Notes on a minibinder against a Gracilimonas response regulator

The target is a response regulator from Gracilimonas, possibly shown here as a single domain.

Target sequence: MMSSKPVILYIDDEHINLFLFGRLMDKYFEVLTASSGPEGLRKLDEHPEIKVVITDLRMPKMDGLEFVEKAKSKFNDRPYLILSGFEKSDEVKEAIDEGLVQEYIQKPYSSEVVANRILESIPS
Starting binder: EKEKLVDVLEQLEEQLRNIDPDELEDILEDFREYMRKIEKDNDGDDDYKFTAEQMEMLRKMARVLEEVLRERRERQ

Folding the sequences together gives this model.
Amino acid sequence: MMSSKPVILYIDDEHINLFLFGRLMDKYFEVLTASSGPEGLRKLDEHPEIKVVITDLRMPKMDGLEFVEKAKSKFNDRPYLILSGFEKSDEVKEAIDEGLVQEYIQKPYSSEVVANRILESIPS
Amino acid sequence: EKEKLVDVLEQLEEQLRNIDPDELEDILEDFREYMRKIEKDNDGDDDYKFTAEQMEMLRKMARVLEEVLRERRERQ
Repeated sequence: MMSSKPVILYIDDEHINLFLFGRLMDKYFEVLTASSGPEGLRKLDEHPEIKVVITDLRMPKMDGLEFVEKAKSKFNDRPYLILSGFEKSDEVKEAIDEGLVQEYIQKPYSSEVVANRILESIPS
Repeated sequence: EKEKLVDVLEQLEEQLRNIDPDELEDILEDFREYMRKIEKDNDGDDDYKFTAEQMEMLRKMARVLEEVLRERRERQ
């Protein structure tokens, strides 16, 4: 009632994934969702309170890395994480080494583990 | 296209098997309510949210949730 949960944004082109992530993370965060990279960019524009951005990697038209590049060029004061069911590619490893992506999390995930990783990513 | 669908369903199934059975039952009920709201809004709204193909995908995923829950109940 008095305290608010941190606001986070999750981007995934599969609506079941948006539903499931939101449902599993609801007790830790206020979860905003987007079904595409462009929608995610609009949500960032509309919601300066978003503390952490989490994106799926494989999405049509604008994949997760392209999304992070575009988002970070304008909103570089918050961390960007990838959540994916695939092995970390060389491209993703480079993005992490360069600081574009702060963390990569592989599906399937534990909601408690992911929530802790997200909380740890919030700058003090 | 069909390769991505198989991957999505496999990842969903693996994710669901990581969820506590009691929580999974609550999630399935919430998902059924989510589906009911979507179907009602699609019928009565000029601005459709979901295509027939997207709705079929959601129904397939509902069947996956139900199957996982049934299998977990049978072990108990």

Nothing here was measured: the structures were computed, and the effect of each sequence change was inferred from how a structure prediction model rated the interface.

Candidate 1 carried two replacements, F31L and F50A, and was expected to reduce affinity relative to the starting design. Binder F31, on the second helix, had touched target I16 and F19; L31 kept only F19. Binder F50, in the loop before the third helix, had rested on target H15, and A50 still reached it. Both new side chains are smaller and neither is aromatic, which may have thinned the nonpolar contact, but the pair does not show which one mattered. The starting design remained the best design so far.

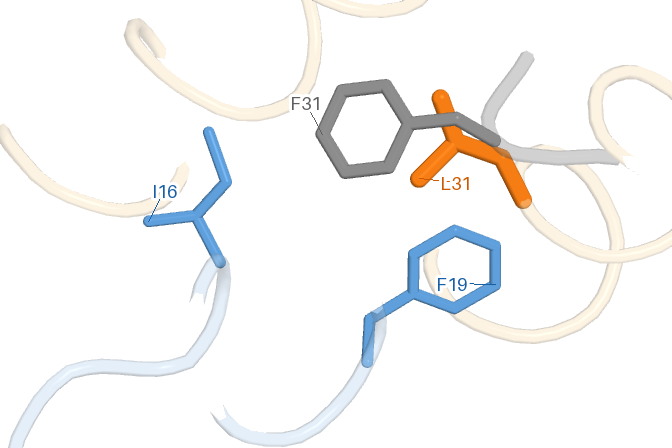
Replacement F31L in candidate 1, with the old side chain in gray, the new one in orange and target residues I16 and F19 in blue. In every panel, a dashed line is a polar contact in that particular model; the text goes by what most predictions agree on, which may be fewer bonds.

Candidate 2 made a single replacement, V8A, and was predicted to leave affinity about unchanged. Position 8 is on the binder's first helix, where both valine and the smaller alanine lay against target E14. Elsewhere, binder Q11 gained target F86, while binder Q15 lost target L20 and binder L58 lost target I16. The retained contact at position 8 fits the flat result. V8 stayed in the best design so far.

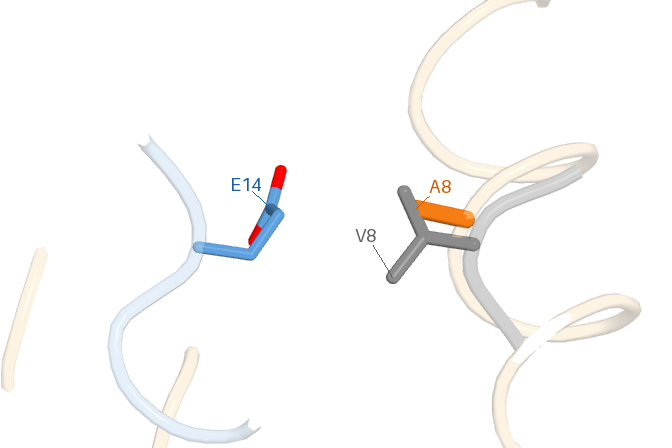
Replacement V8A in candidate 2, with target residue E14.

Candidate 3 paired K4R with N18I, both on the first helix, and was expected to enhance affinity. Binder K4 had formed a salt bridge with target D13, and R4 preserved it. At the end of the same helix, N18 had touched target P108; I18 touched both P108 and Y109. A nonpolar side chain probably suits that proline and tyrosine better than a polar asparagine, though the two replacements were not tested apart. Both were carried forward, making this the best design so far.

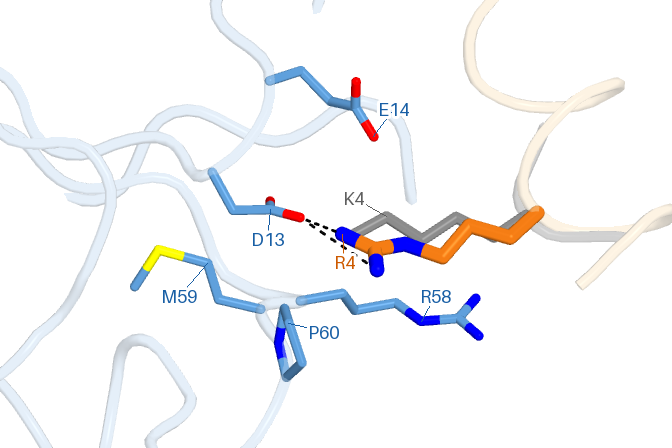
Replacement K4R in candidate 3, with target residues D13, E14, R58, M59 and P60.

Candidate 4 combined R4F and Q15R, again on the first helix, and was predicted to reduce affinity by a large margin. Before the change, binder R4 held its salt bridge with target D13, while binder Q15 lay against target L20, P108 and Y109 and its side chain hydrogen-bonded to the backbone of Y109. With both replaced, the model gave no trustworthy placement of the binder, so no new contacts can be read. Phenylalanine cannot supply the positive charge that had faced D13, a likely part of the loss. R4 and Q15 stayed.

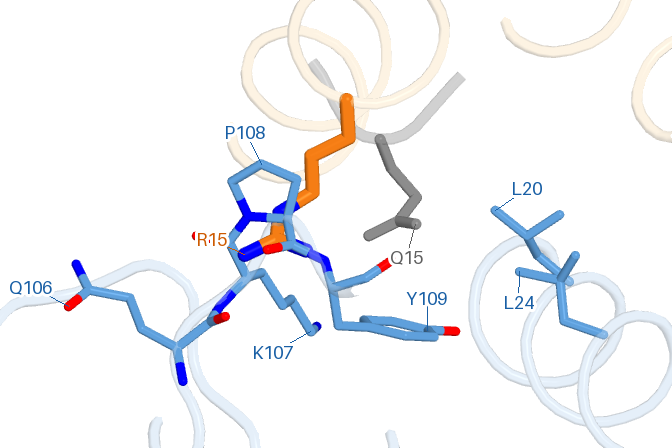
Replacement Q15R in candidate 4, laid onto the earlier design's pose, with target residues L20, L24, Q106, K107, P108 and Y109.

Candidate 5 tested F31L alone, and affinity was expected to stay about the same. L31 kept target F19 but gave up I16. Around it, binder M57 picked up target I16 and binder M61 picked up F19, while binder D7 lost target F86 and binder Q11 lost G85. Leucine is still nonpolar, which may be enough beside F19. The result also hints that F50A contributed to the weaker showing of candidate 1, although the rest of the design had changed in between. F31 was retained.

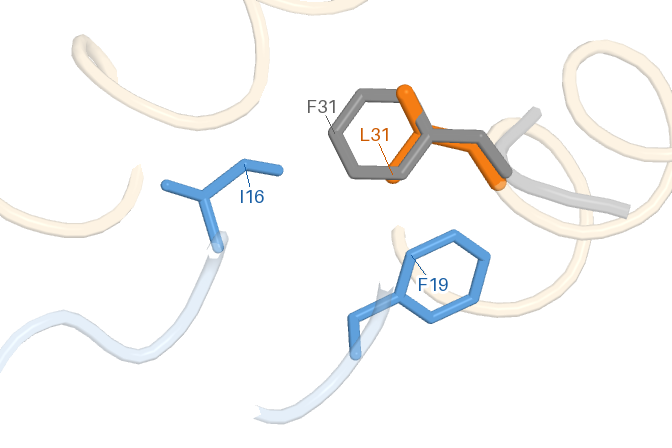
Replacement F31L in candidate 5, with target residues I16 and F19.

Candidate 6 brought together Q11M, Q15W, I19L and I27R, and was predicted to reduce affinity strongly. In the best design so far, binder Q11 touched target G85, Q15 made its contacts with L20, P108 and Y109, I19 in the loop after the first helix met L24, and I27 on the second helix lay against L20 and R23. The model could not place this variant reliably. I27R would set a positive charge beside the target's own R23, a plausible source of repulsion, but four simultaneous changes leave the cause open. None was kept.

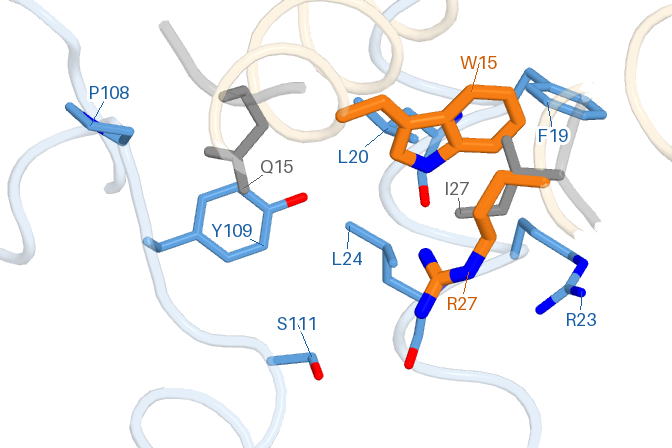
Replacements Q15W and I27R in candidate 6, laid onto the earlier design's pose, with target residues F19, L20, R23, L24, P108, Y109 and S111.

Candidate 7 joined Q11N, F31L, R32K and L58H, and was expected to reduce affinity. On the first helix, N11 kept only a marginal touch on target G85, as might follow from its shorter side chain. L31 still met target I16 and F19, and position 32 had no steady target contact before or after. On the third helix, H58 kept L58's contact with target I16 and added a side-chain hydrogen bond to that residue's backbone. Binder L12 lost I16, and Q15 lost L20. The four changes were dropped together, with no single one shown to be at fault.

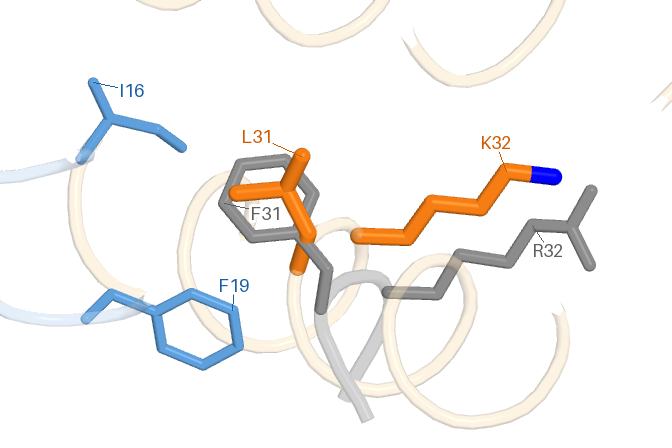
Replacements F31L and R32K in candidate 7, with target residues I16 and F19.

Candidate 8 introduced R4Y, E14D, Q15N and Q54K, and was predicted to reduce affinity. Y4 hydrogen-bonded to target D13 and to the backbone of target R58, but the salt bridge of R4 was gone. D14 stayed against target P108, as E14 had. N15 kept P108, Y109 and the hydrogen bond to the Y109 backbone, losing only L20. On the third helix, Q54's slight contact with target H15 became an equally slight one with D13. Loss of the positive charge at position 4 is a reasonable suspect, not an isolated cause. The best design so far was unchanged.

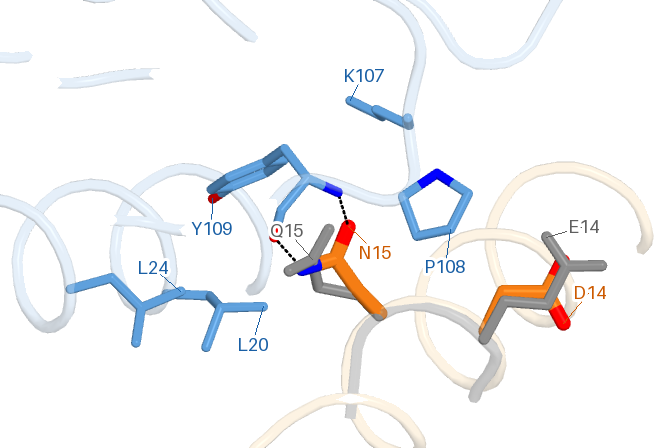
Replacements Q15N and E14D in candidate 8, with target residues L20, L24, K107, P108 and Y109.

Candidate 9 made one replacement, L58H, and was expected to enhance affinity. On the third helix, histidine held the same contact with target I16 that leucine had made. Binder L16 gained target L20 and binder M57 gained I16, whereas binder D7 lost F86 and both L12 and F31 lost I16. This mixture of gains and losses does not explain the improvement. Because the change stood alone, the benefit can be assigned to it in this setting, and H58 was carried forward.

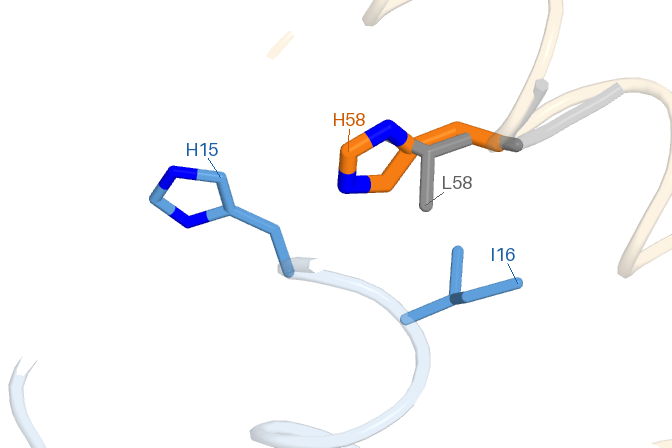
Replacement L58H in candidate 9, with target residues H15 and I16.

Candidate 10 combined F31L, K49P, E56Q and M57G, and was predicted to reduce affinity by a large margin. L31 touched target I16 as well as F19, and binder Y34 gained a side-chain hydrogen bond to the backbone of target H15. Binder D7 also regained F86, and M35 reached I16. Against that, M57 lost its contact with I16 when it became glycine, H58 lost I16 too, and L16 lost L20. Positions 49 and 56 had no steady target contact. Glycine has no side chain to offer and makes a helix more flexible, a possible part of the drop. All four were set aside.

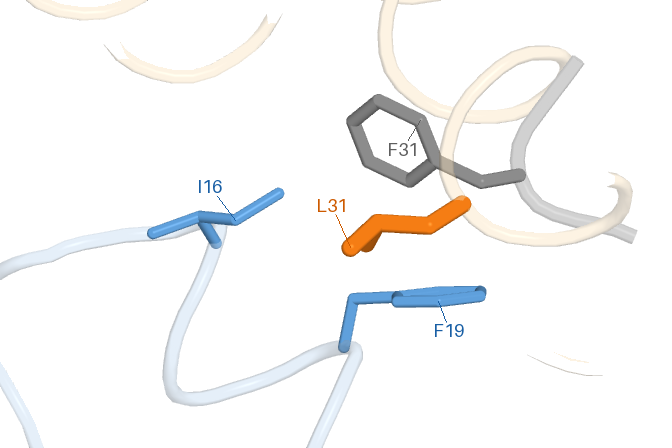
Replacement F31L in candidate 10, with target residues I16 and F19.

Candidate 11 carried Y34H alone, and was expected to reduce affinity. On the second helix, H34 still lay against target F19, as Y34 had, but binder H58 lost its contact with I16. Histidine's ring is smaller and more polar than tyrosine's, which may make it a poorer partner for phenylalanine. Y34 stayed.

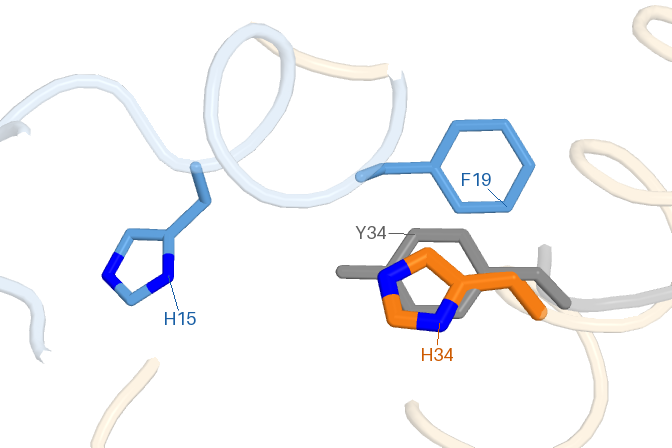
Replacement Y34H in candidate 11, with target residues H15 and F19.

Candidate 12 paired V8A with E14A on the first helix, and was predicted to reduce affinity. A8 kept the contact with target E14, and binder A14 sat more firmly against target P108 than binder E14 had. Binder D30 gained target F19 and F31 gained I16, but M57 and H58 both lost I16. V8A had been about neutral in the starting design, so the listed contacts do not settle why the pair fell short here. Neither replacement was kept.

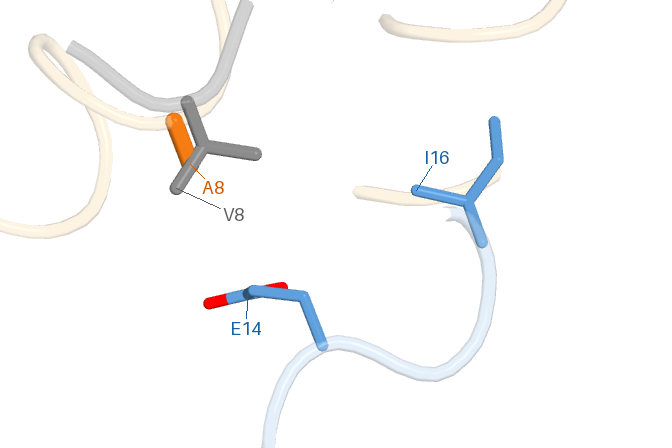
Replacement V8A in candidate 12, with target residues E14 and I16.

Candidate 13 put E29P beside F31L on the second helix, and was expected to reduce affinity. Position 29 had no steady target contact either way. L31 kept target F19 and added L20, while binder E23 gained L24 and a hydrogen bond to S111, and D7 gained F86. Binder Q15 lost L20, F50 lost H15 and M57 lost I16. Proline fits poorly inside a helix, so E29P may have disturbed the binder's own shape. Both positions kept their earlier residues.

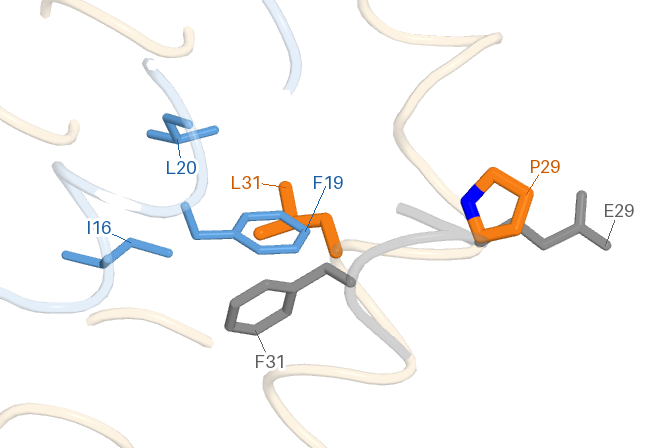
Replacements F31L and E29P in candidate 13, with target residues I16, F19 and L20.

Candidate 14 combined E14A, Q15N, A62L and L69I, and was predicted to enhance affinity. On the first helix, A14 turned a marginal contact with target P108 into a steadier one. N15 gave up target L20 but kept P108, Y109 and the side-chain hydrogen bond to the Y109 backbone. Positions 62 and 69, on the third helix, had no steady target contact before or after. Binder L12 gained L20, and M57 lost I16. Removing a charged side chain beside a nonpolar proline may have helped, but the four were not separated. All were carried forward into the new best design so far.

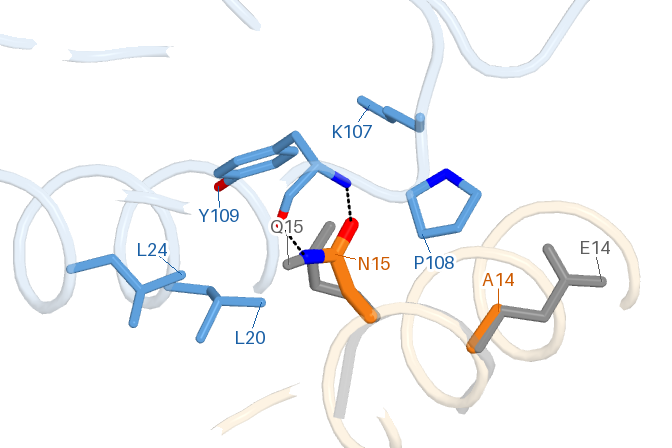
Replacements Q15N and E14A in candidate 14, with target residues L20, L24, K107, P108 and Y109.

Candidate 15 changed only Y34L, and was expected to reduce affinity greatly. L34 remained against target F19, and binder L12 and M57 even gained I16, so contacts alone do not account for the size of the drop. Leucine lacks tyrosine's aromatic ring and its polar hydroxyl, and one or both may matter here. Y34 was retained.

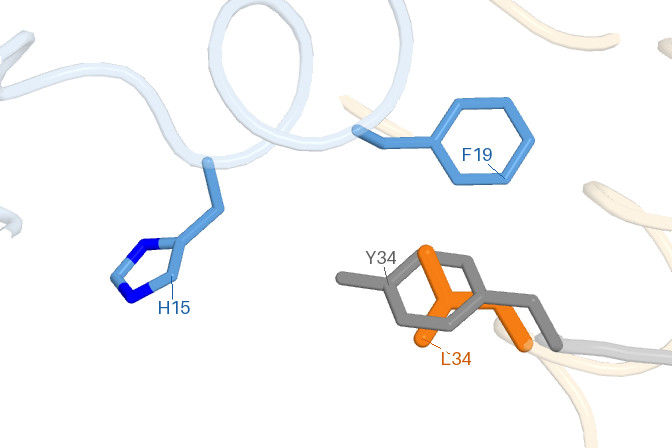
Replacement Y34L in candidate 15, with target residues H15 and F19.

Candidate 16 joined R4K, L5Y, V8N and Y34M, and was predicted to reduce affinity by a wide margin. Binder R4 had bridged target D13 and E14 and hydrogen-bonded to the backbone of R58; K4 held no steady contact. Y5 lost L5's slight touch on target E14. N8 hydrogen-bonded to target E14 but lost I16, and M34 stayed on F19. Losing the R4 interactions with two acids is a likely contributor, though not a proven sole cause. None of the four was kept.

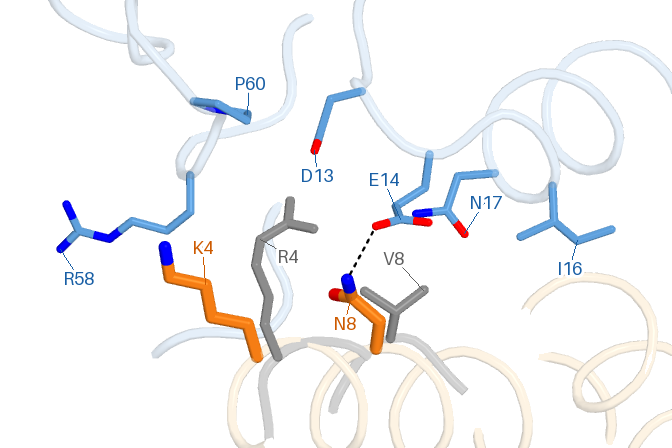
Replacements R4K and V8N in candidate 16, with target residues D13, E14, I16, N17, R58 and P60.

Candidate 17 combined E1S, V8A, F31L and M57A, and was expected to reduce affinity. Position 1, at the start of the chain, had no steady target contact. A8 kept target E14 but lost I16, L31 kept F19, and A57 retained only a slight touch on I16. Binder L9 and L12 gained I16 and H58 gained H15, while L16 lost L20. Three of the changes trimmed nonpolar side chains, which may have weakened the contact overall. The best design so far stood.

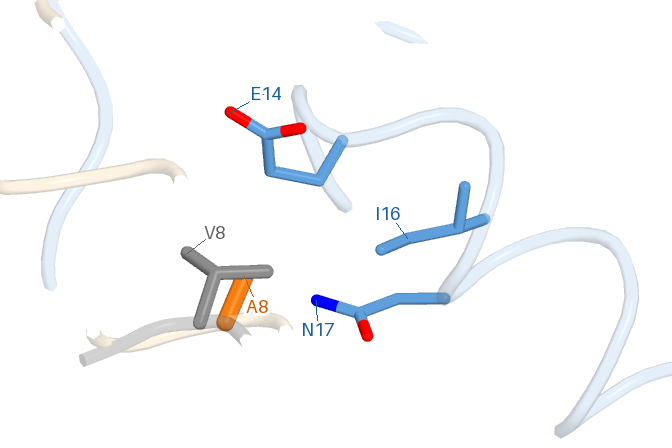
Replacement V8A in candidate 17, with target residues E14, I16 and N17.

Candidate 18 brought in Q11P, E23D, I27Q and F31A, and was predicted to reduce affinity severely. Binder Q11 had touched target G85, E23 had lightly met R23 and L24, I27 had lain against R23, and F31 against F19. The model found no dependable placement for the variant. Proline within the first helix could have disrupted it, but the other changes may share the blame. All four were dropped.

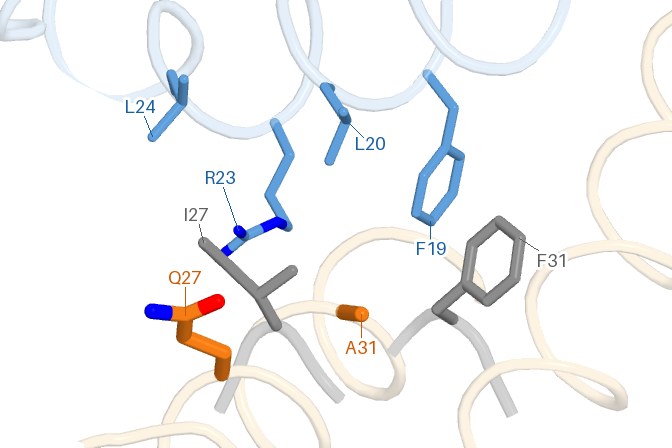
Replacements I27Q and F31A in candidate 18, with target residues F19, L20, R23 and L24.

Candidate 19 paired D7L with Y34H, and affinity was expected to remain about the same. L7, on the first helix, made the same slight contact with target F86 as D7, and H34 stayed on F19. Y34H alone had looked unfavorable in an earlier design; here D7L may have offset it, or the altered surroundings may have made it more tolerable. The contacts do not decide between these. Neither replacement was carried forward.

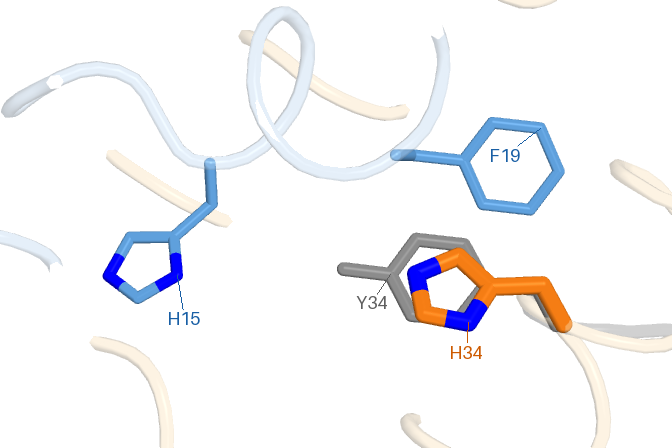
Replacement Y34H in candidate 19, with target residues H15 and F19.

The overall best was therefore candidate 14, which holds K4R, N18I, L58H, E14A, Q15N, A62L and L69I, and is predicted to bind far more strongly than the starting design.

Final binder: EKERLVDVLEQLEANLRIIDPDELEDILEDFREYMRKIEKDNDGDDDYKFTAEQMEMHRKMLRVLEEVIRERRERQ

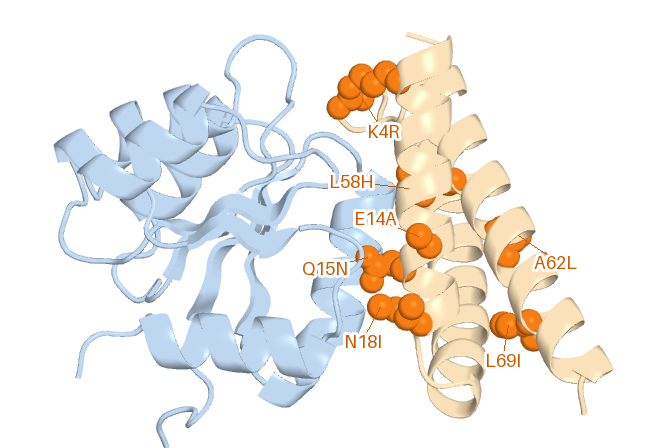
The whole final complex, with the target in pale blue, the binder in pale orange and the side chains that differ from the start as orange spheres.

For this target, the predictions favor a first helix with a positive charge at one end and small or nonpolar contacts at the other. Position 4 wants arginine, facing target D13 and E14; phenylalanine, tyrosine and lysine there all appeared in weaker combinations. Position 8 suits a small nonpolar side chain: alanine was neutral alone, but valine is the safer choice. Position 11 is best left as glutamine beside G85, since every group that changed it did worse. Near P108 and Y109, the favored set is A14, N15 and I18, with N15 keeping a side-chain hydrogen bond to the Y109 backbone. Arginine and tryptophan at position 15 came only with large predicted losses, in mixed groups.

On the second helix, I27 and D30 both engage target R23, the latter through a salt bridge. A positive charge at 27 is best avoided. Near target F19, position 34 favors tyrosine: leucine alone was strongly unfavorable, and histidine ranged from worse to neutral. Position 31 wants a sizeable nonpolar side chain, with phenylalanine kept and leucine tolerated alone. On the loop and third helix, F50 meets H15, while H58 meets I16 and was favored over leucine when tested alone. M61, never varied, touches I16 and F19.

Prolines at 11, 29 and 49 appeared only in weaker groups, so they are poor bets, though none was tested alone. The broader caution is that keeping a contact did not guarantee keeping predicted affinity, as Y34L showed.